Q: This site offers bare strand edges that need backbone hydrogen bonds, beside a hydrophobic surface that needs cover. How can one small chain satisfy both? The target is a Bet v I/Major latex protein domain-containing protein from Poales, possibly just one domain of it.

Target sequence: MEGSLCHEFQTDLPASDVWEVYGSLALGELVPQLLPQVLSKVELVEGDGGAGTVLRVTFPPTGTSGPASYKEKFTVIDNEKYIKEATVIEGGFLDLGFQKYIVRLEIVRQEDGTTIIK

Starting minibinder, 63 residues: QPPATVTVTAMADLKDDVDDDEKEELIRIMKENFSQYYQAFKAVLRVLRKKKALKKAAAKKKQ

Here is the predicted structure of the unmutated complex.
């Protein structure tokens, strides 16, 4: 059984500014600070933020249901297309019954400065 | 500034031996986790917009 969920949102920020955070380790550093009720901690296990990077993600204590933590690997980092895929490789969702769990992020610039207009 | 579109997609597959009750629970967990990702990504964008606005205001003062 395969399924997906998708959300889109827009921003007036340039795509490169958004990617500087979303495509790097800065995202994992910011989320626990901004939303500690969502993520307790994000730890760098291996890598420097590029493809092959492994993080350990820890959720806040909320009882006995759901995962306490998991490891994810950046299986895709495309700095030209602004595409990132983080794949769960250990613990958490896999222990619960997921065979595959991937979060993909894509940033699309809308009006690139390369357009020639009279 | 031209807008950027951020697309966040969670893609999952369930193990073959998951029964219907377990499937419903896993779908609920995935939906809750994905809602949390969405909230986190929106919160990060708000911070970036605030930082850009402060940087723009600081540059204006130097002129």
């Amino acid at each position: 059984m395969e399924g997906s969920l998708c959300h889109e949102f827009q921003t007036d920020l340039p795509a490169s500014d958004v990617w500087e955070v979303y495509g790097s380790l800065a995202l994992g550093e910011l989320v626990p600070q901004l939303l500690p009720q969502v993520l307790s901690k994000v730890e760098l296990v291996e890598g420097d933020g590029g493809a092959g990077t492994v993080l350990r993600v820890t959720f806040p204590p909320t009882g006995t249901s759901g995962p306490a933590s998991y490891k994810e690997k950046f299986t895709v980092i495309d700095n030209e297309k602004y595409i990132k895929e983080a794949t769960v490789i250990e613990g958490g969702f896999l222990d619960l019954g997921f065979q595959k769990y991937i979060v993909r992020l894509e940033i699309v610039r809308q009006e690139d400065g390369t357009t020639i207009i009279k | 500034q031209p807008p950027a579109t951020v697309t966040v997609t969670a893609m999952a597959d369930l193990k073959d031996d998951v029964d219907d009750d377990e499937k419903e629970e896993l779908i609920r967990i995935m939906k809750e986790n994905f809602s949390q990702y969405y909230q986190a990504f929106k919160a990060v964008l708000r911070v970036l917009r605030k930082k850009k606005a402060l940087k723009k205001a600081a540059a204006k003062k130097k002129q």

A: The binder runs a strand between two target strands and lays a helix against the hydrophobic surface. All structures and binding outcomes here are computed predictions, with nothing measured. Each step alters the best design so far, called the template.

Q: Take A10S with K15M. Binder Ala10 pairs its backbone with target Leu5, while Lys15 hydrogen-bonds to the backbone of target Leu94 and lies along Gly97, Phe98 and Gln99.

A: The modelled interaction gets much weaker. Ser10 keeps the pairing, but Met15 loses Leu94 and Phe98. Those losses may matter, or a hydroxyl may sit poorly in the nonpolar surroundings of position 10.

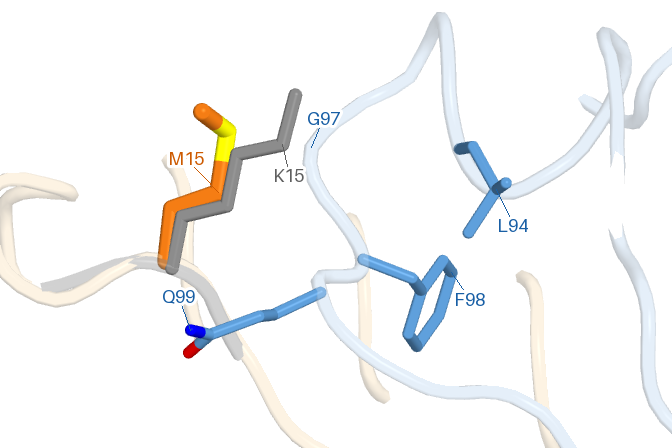
K15M beside target Leu94, Gly97, Phe98 and Gln99, with the old side chain gray, the new one orange and target residues blue. Each close-up shows one of several predicted models, with close polar atoms joined by dashes; some don't hold up in repeat predictions, and the text doesn't count them.

Q: What about A10N with K15M, where the template has those same contacts?

A: Again the modelled interaction is far weaker. The binder cannot be placed reliably, so there are no new contacts to read. Polarity at position 10 is a suspect, though both steps also share K15M.

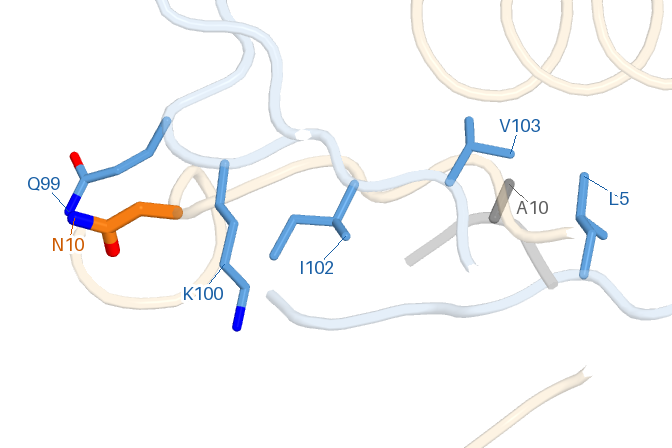
A10N laid onto the earlier design's pose, near target Leu5, Ile102 and Val103.

Q: Next, M11R and F41T. Binder Met11 rests on target Ile102 and Arg104, and Phe41, in the helix, meets target Phe9, Tyr22, Leu27 and Leu105.

A: The modelled interaction hardly moves, so the template stays. Arg11 forms a salt bridge with target Glu85, while Thr41 touches Phe9 and hydrogen-bonds to Tyr22. New polar bonds may offset the lost packing.

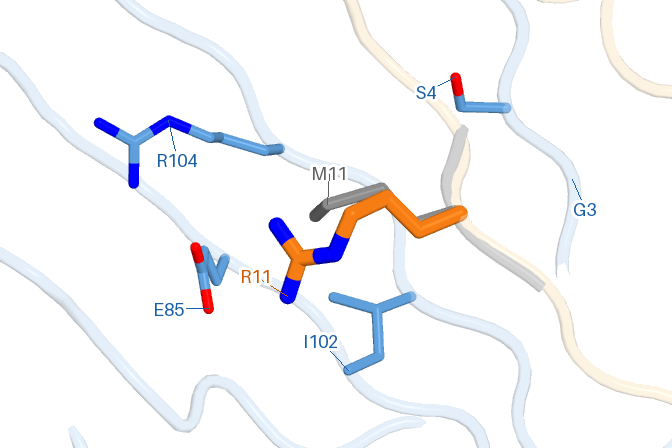
M11R with target Glu85, Ile102 and Arg104.

Q: And D13G, K31R and R49N? Binder Asp13 contacts target Met1, Glu2, Gln99 and Lys100, Lys31 leans on target Leu5, and Arg49 makes a salt bridge with target Asp12.

A: They leave the modelled interaction about level. Gly13 retains the backbone bonds to Gln99 and Lys100, Arg31 only grazes Leu5, and Asn49 loses the bridge, which therefore looks dispensable.

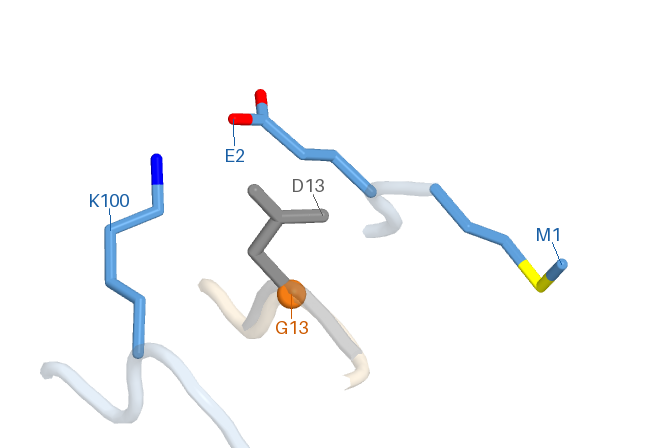
D13G with target Met1, Glu2 and Lys100.

Q: Consider V8L with F41N. Binder Val8 pairs with target His7 and touches Phe9, part of the cluster that Phe41 meets.

A: The modelled interaction is much the same. Leu8 keeps only the backbone pairing, and Asn41 hydrogen-bonds to target Tyr22. That bond may again compensate for a missing ring.

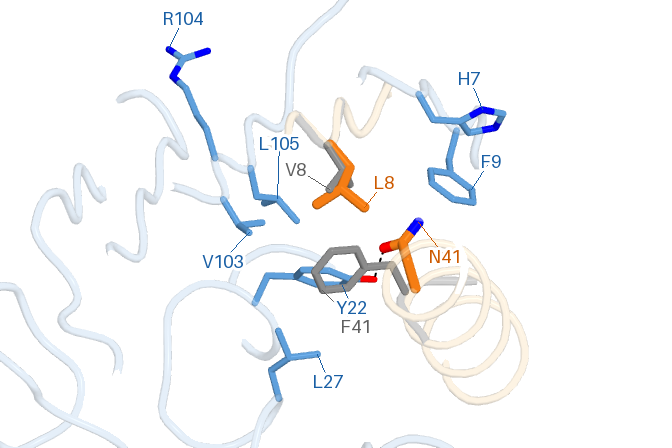
V8L and F41N among target His7, Phe9, Tyr22 and Leu105.

Q: Suppose V8L comes with A10L. Binder Val8 meets target His7 and Phe9, and Ala10 has just its backbone pairing with target Leu5.

A: The modelled interaction gets stronger, and both changes enter the template. Leu8 reaches target Leu105, and Leu10 nestles against target Leu5 and Tyr101. The larger hydrophobic side chains probably fill spare room while preserving the strand pairing, though neither is tested alone.

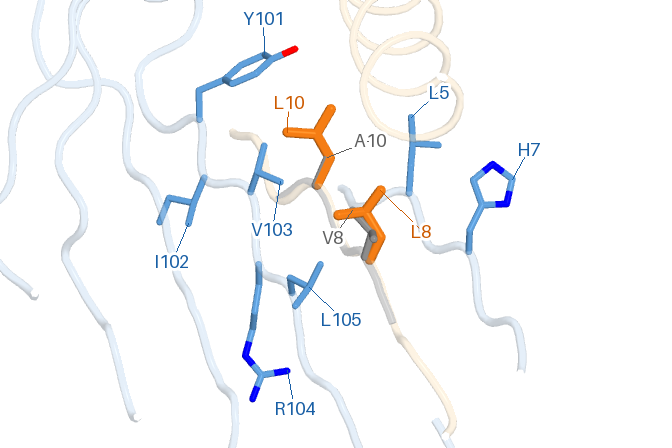
V8L and A10L with target Leu5, His7, Tyr101 and Leu105.

Q: Now L14A and K15L. Binder Leu14 lies against target Phe98, and Lys15 holds the backbone of target Leu94 and the neighbouring loop.

A: This pair weakens the modelled interaction. Ala14 touches target Met1, but both positions leave Phe98, and the Leu94 bond disappears. Uncovering that aromatic ring is a plausible cost.

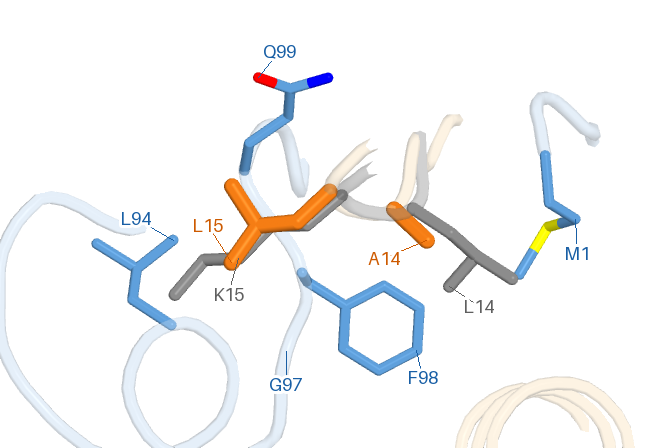
L14A and K15L near target Met1, Leu94 and Phe98.

Q: How do K15Y and Q39L fare? Binder Lys15 has those same partners, while Gln39 only brushes target Leu35 and Val38.

A: The modelled interaction holds steady. Tyr15 loses the hydrogen bonds but covers target Gly97, Phe98 and Gln99, which may suffice. Leu39 remains at the fringe.

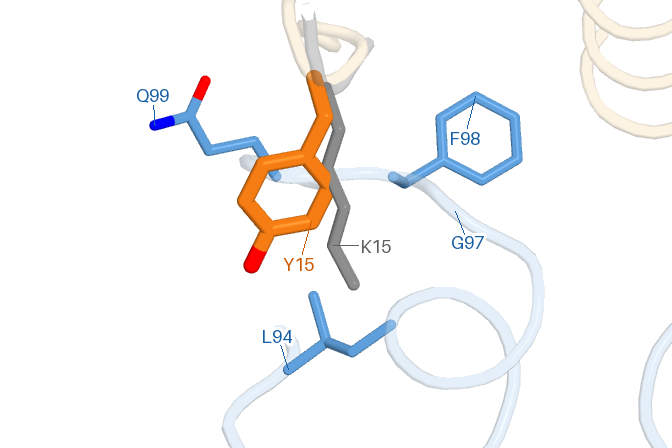
K15Y beside target Leu94, Gly97, Phe98 and Gln99.

Q: Then L10A with M30E. Binder Leu10 and Met30 both touch target Leu5 and Tyr101, and Met30 also meets Phe98.

A: A weaker modelled interaction results. Ala10 gives up its side-chain packing, while Glu30 keeps the neighbours of methionine. An emptied space, a carboxylate in hydrophobic surroundings, or both could be responsible.

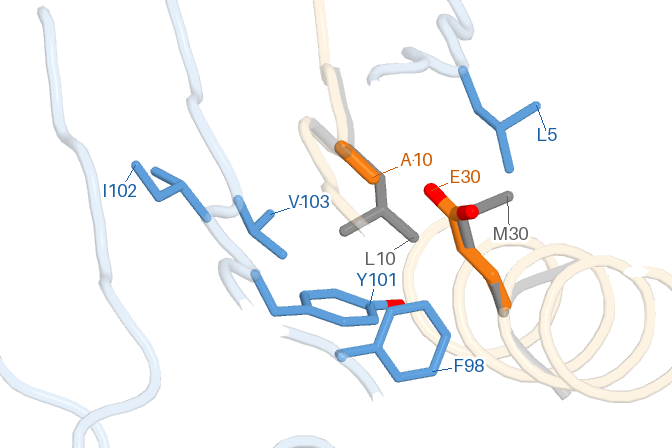
L10A and M30E with target Leu5, Phe98 and Tyr101.

Q: What of K15F, N33Y and A43K? Binder Lys15 lines the target's Gly97 loop, Asn33 touches target Phe93 and hydrogen-bonds to Tyr101, and Ala43 meets target Leu34 and Leu35.

A: Little changes in the strength of the modelled interaction. Phe15 stays on Gly97 and Gln99, and Lys43 keeps both leucines. Tyr33 trades the hydrogen bond for packing against target Phe59 and Pro67, perhaps an even exchange.

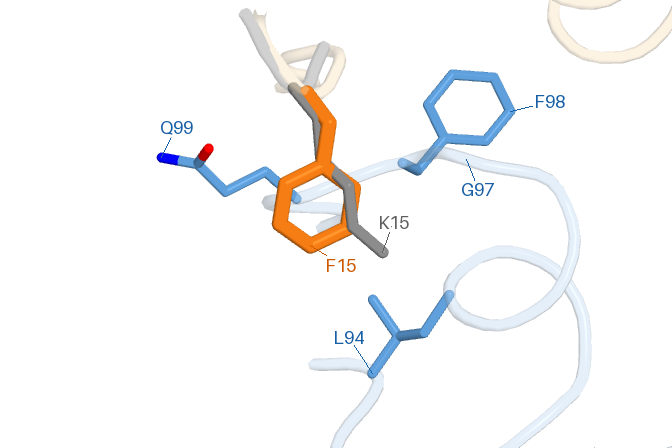
K15F near target Leu94, Gly97, Phe98 and Gln99.

Q: Take Q1E and D13Y. Binder Gln1 has no lasting partner. Asp13 hydrogen-bonds to target Gln99 and the backbone of Glu2, despite that residue's like charge.

A: The modelled interaction gets weaker. Glu1 stays free, and Tyr13 bonds to Glu2 but loses the side-chain bond to Gln99. That bond also vanishes in steps with no net effect, so the contacts do not fully explain this.

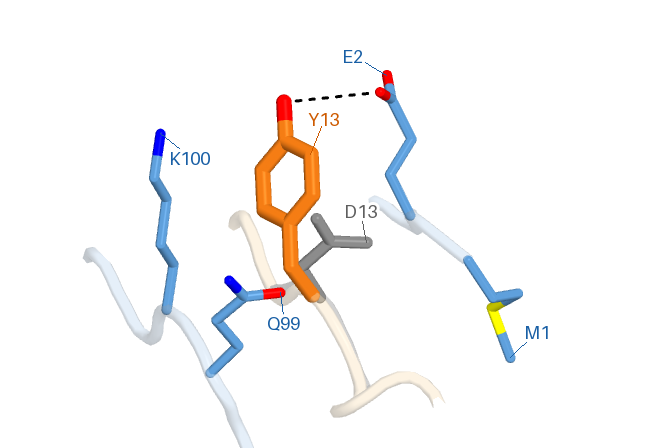
D13Y with target Met1, Glu2, Gln99 and Lys100.

Q: And K31M with A43T? Binder Lys31 touches target Leu5, and Ala43 sits by target Leu34 and Leu35.

A: The modelled interaction is essentially unchanged. Met31 scarcely reaches Leu5, and Thr43 keeps Leu35. Both helix positions seem tolerant.

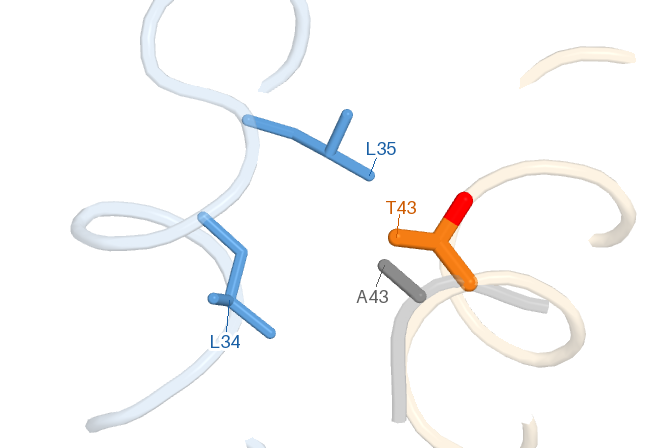
A43T beside target Leu34 and Leu35.

Q: Next come A4S, L14I and F41Y. Binder Ala4 pairs with target Thr11 and touches Ala15, Leu14 meets target Phe98, and Phe41 contacts target Phe9, Tyr22 and Leu105.

A: Together they strengthen the modelled interaction and join the template. Ser4 adds hydrogen bonds to the backbone of target Leu13 and Ala15. Ile14 keeps Phe98 and pairs with target Met1, while Tyr41 lies against target Tyr22, Leu27 and Leu105. The serine hydroxyl may fasten one end of the strand and isoleucine the other, but the credit cannot be divided among the three.

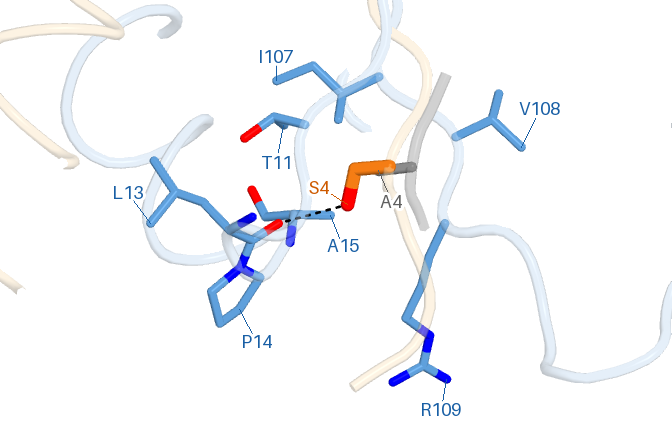
A4S with target Thr11, Leu13 and Ala15.

Q: What about T7R and D20V? Binder Thr7 hydrogen-bonds to target Glu8 and pairs with the Glu106 backbone. Asp20 makes no consistent contact.

A: The modelled interaction stays level. Arg7 forms salt bridges with both glutamates, and Val20 remains unengaged. The bridges may only repay the cost of shedding water and ordering a long side chain.

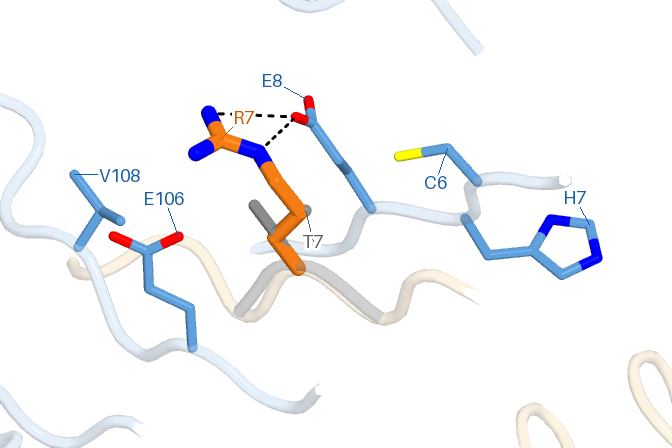
T7R near target Cys6, Glu8 and Glu106.

Q: Consider Q1M, D13E and M30F. Binder Gln1 is free, Asp13 bonds to target Met1, Gln99 and Lys100, and Met30 sits among target Leu5, Phe98 and Tyr101.

A: Here the modelled interaction weakens. Binder Met1 skims target Arg109, Glu13 loses the bond to target Met1, and Phe30 adds target Ser4. Binder Leu8 and Leu10 stop packing against Leu105 and Leu5 respectively, so the rigid ring may be crowding the strand.

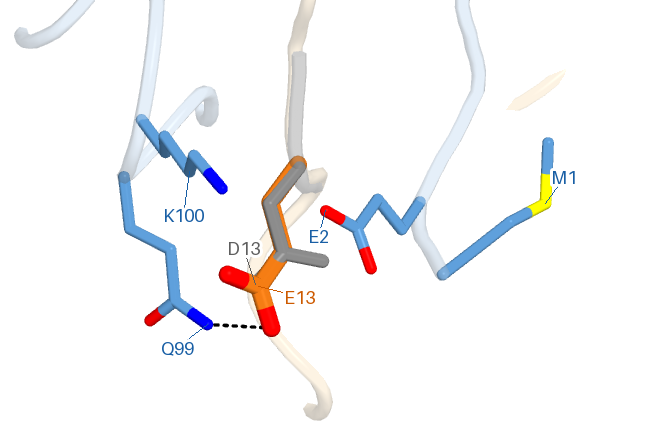
D13E beside target Met1, Glu2, Gln99 and Lys100.

Q: Now T7E with Y41E. Binder Thr7 sits by target Glu8 and Glu106, and Tyr41 by target Tyr22, Leu27 and Leu105.

A: The modelled interaction comes out about equal. Glu7 lies close to like charges but keeps its backbone pairing. Glu41 touches target Phe9 and hydrogen-bonds to target His7, a partner that may make its charge tolerable.

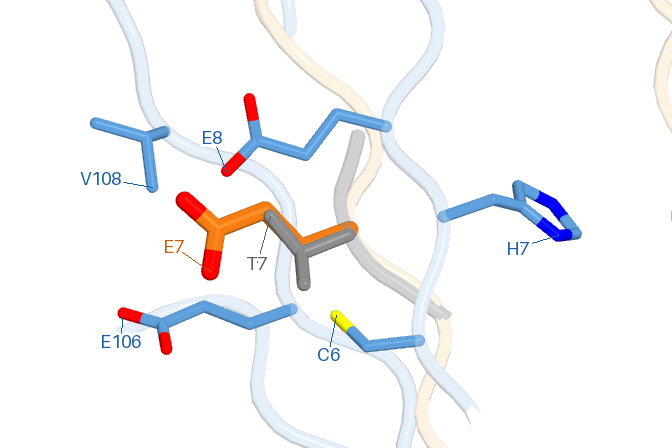
T7E with target Glu8 and Glu106.

Q: How about M30F with Q36M? Binder Met30 touches target Leu5, Phe98 and Tyr101, and Gln36 touches target Val38.

A: The modelled interaction gets weaker. Phe30 gains target Ser4 and Met36 gains target Phe59, yet binder Leu8 and Leu10 again lose their packing on Leu105 and Leu5. The repeat suggests that phenylalanine fits less well than flexible methionine, although M30F never appears alone.

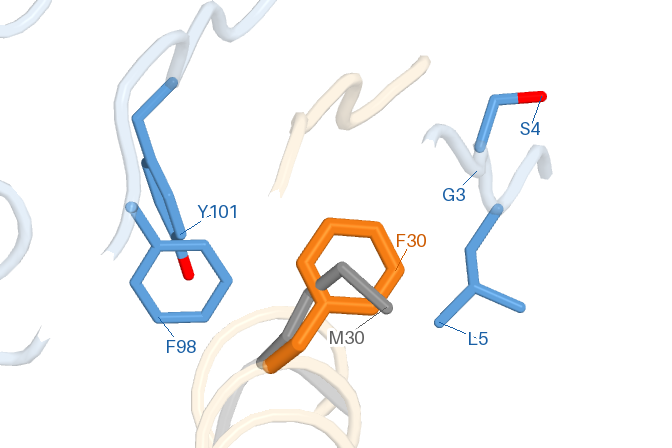
M30F among target Ser4, Leu5, Phe98 and Tyr101.

Q: And N33D with Y37I? Binder Asn33 meets target Phe93 and Tyr101, while Tyr37 hydrogen-bonds to target Tyr70 and Glu72 and touches Val103.

A: The modelled interaction gets stronger, and the template takes both. Asp33 keeps Phe93 and the hydrogen bond to Tyr101, and Ile37 retains only Val103. A carboxylate may accept that bond better, or isoleucine may fit more easily, but the contacts alone do not explain the gain.

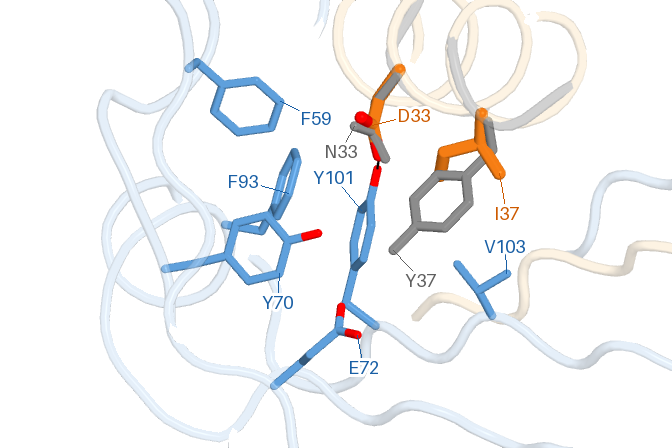
N33D and Y37I with target Tyr70, Glu72, Phe93, Tyr101 and Val103.

Q: Which design is best overall?

A: The one carrying A4S, V8L, A10L, L14I, N33D, Y37I and F41Y. Its modelled interaction is much stronger than that of the starting design, and its interface is predicted with confidence.

Final sequence: QPPSTVTLTLMADIKDDVDDDEKEELIRIMKEDFSQIYQAYKAVLRVLRKKKALKKAAAKKKQ

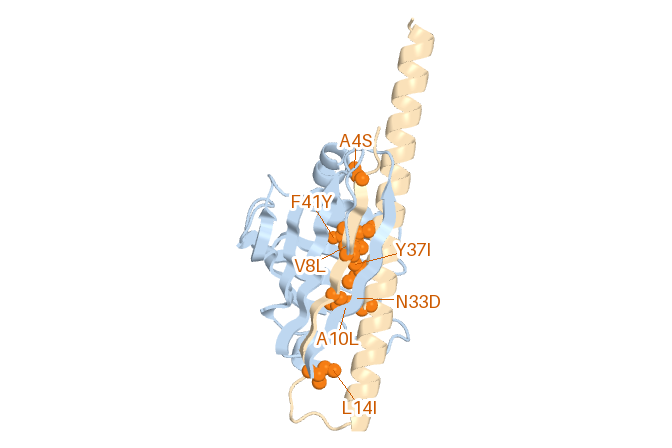
The whole final complex, with the target pale blue, the binder pale orange and side chains that differ from the start as orange spheres.

Q: So what does this target want from a binder?

A: The predictions favor a strand paired along both edges, spanning binder positions 4 to 14. Judging from changes made in groups, they prefer a small hydrogen-bonding side chain at 4, leucines at 8 and 10 facing target Leu105, Leu5 and Tyr101, and a branched hydrophobic residue at 14 over target Phe98.

On the binder helix, they favor methionine at 30, aspartate at 33 to partner target Tyr101, and isoleucine at 37. Tyrosine suits 41, though smaller polar residues that find a hydrogen bond are tolerated. Added salt bridges at 7 or 11 bring no clear predicted gain.

The choices to avoid, since they accompany weaker modelled interactions, are polar residues at 10, glutamate or phenylalanine at 30, alanine at 14, side chains larger than aspartate at 13, and possibly methionine or leucine at 15.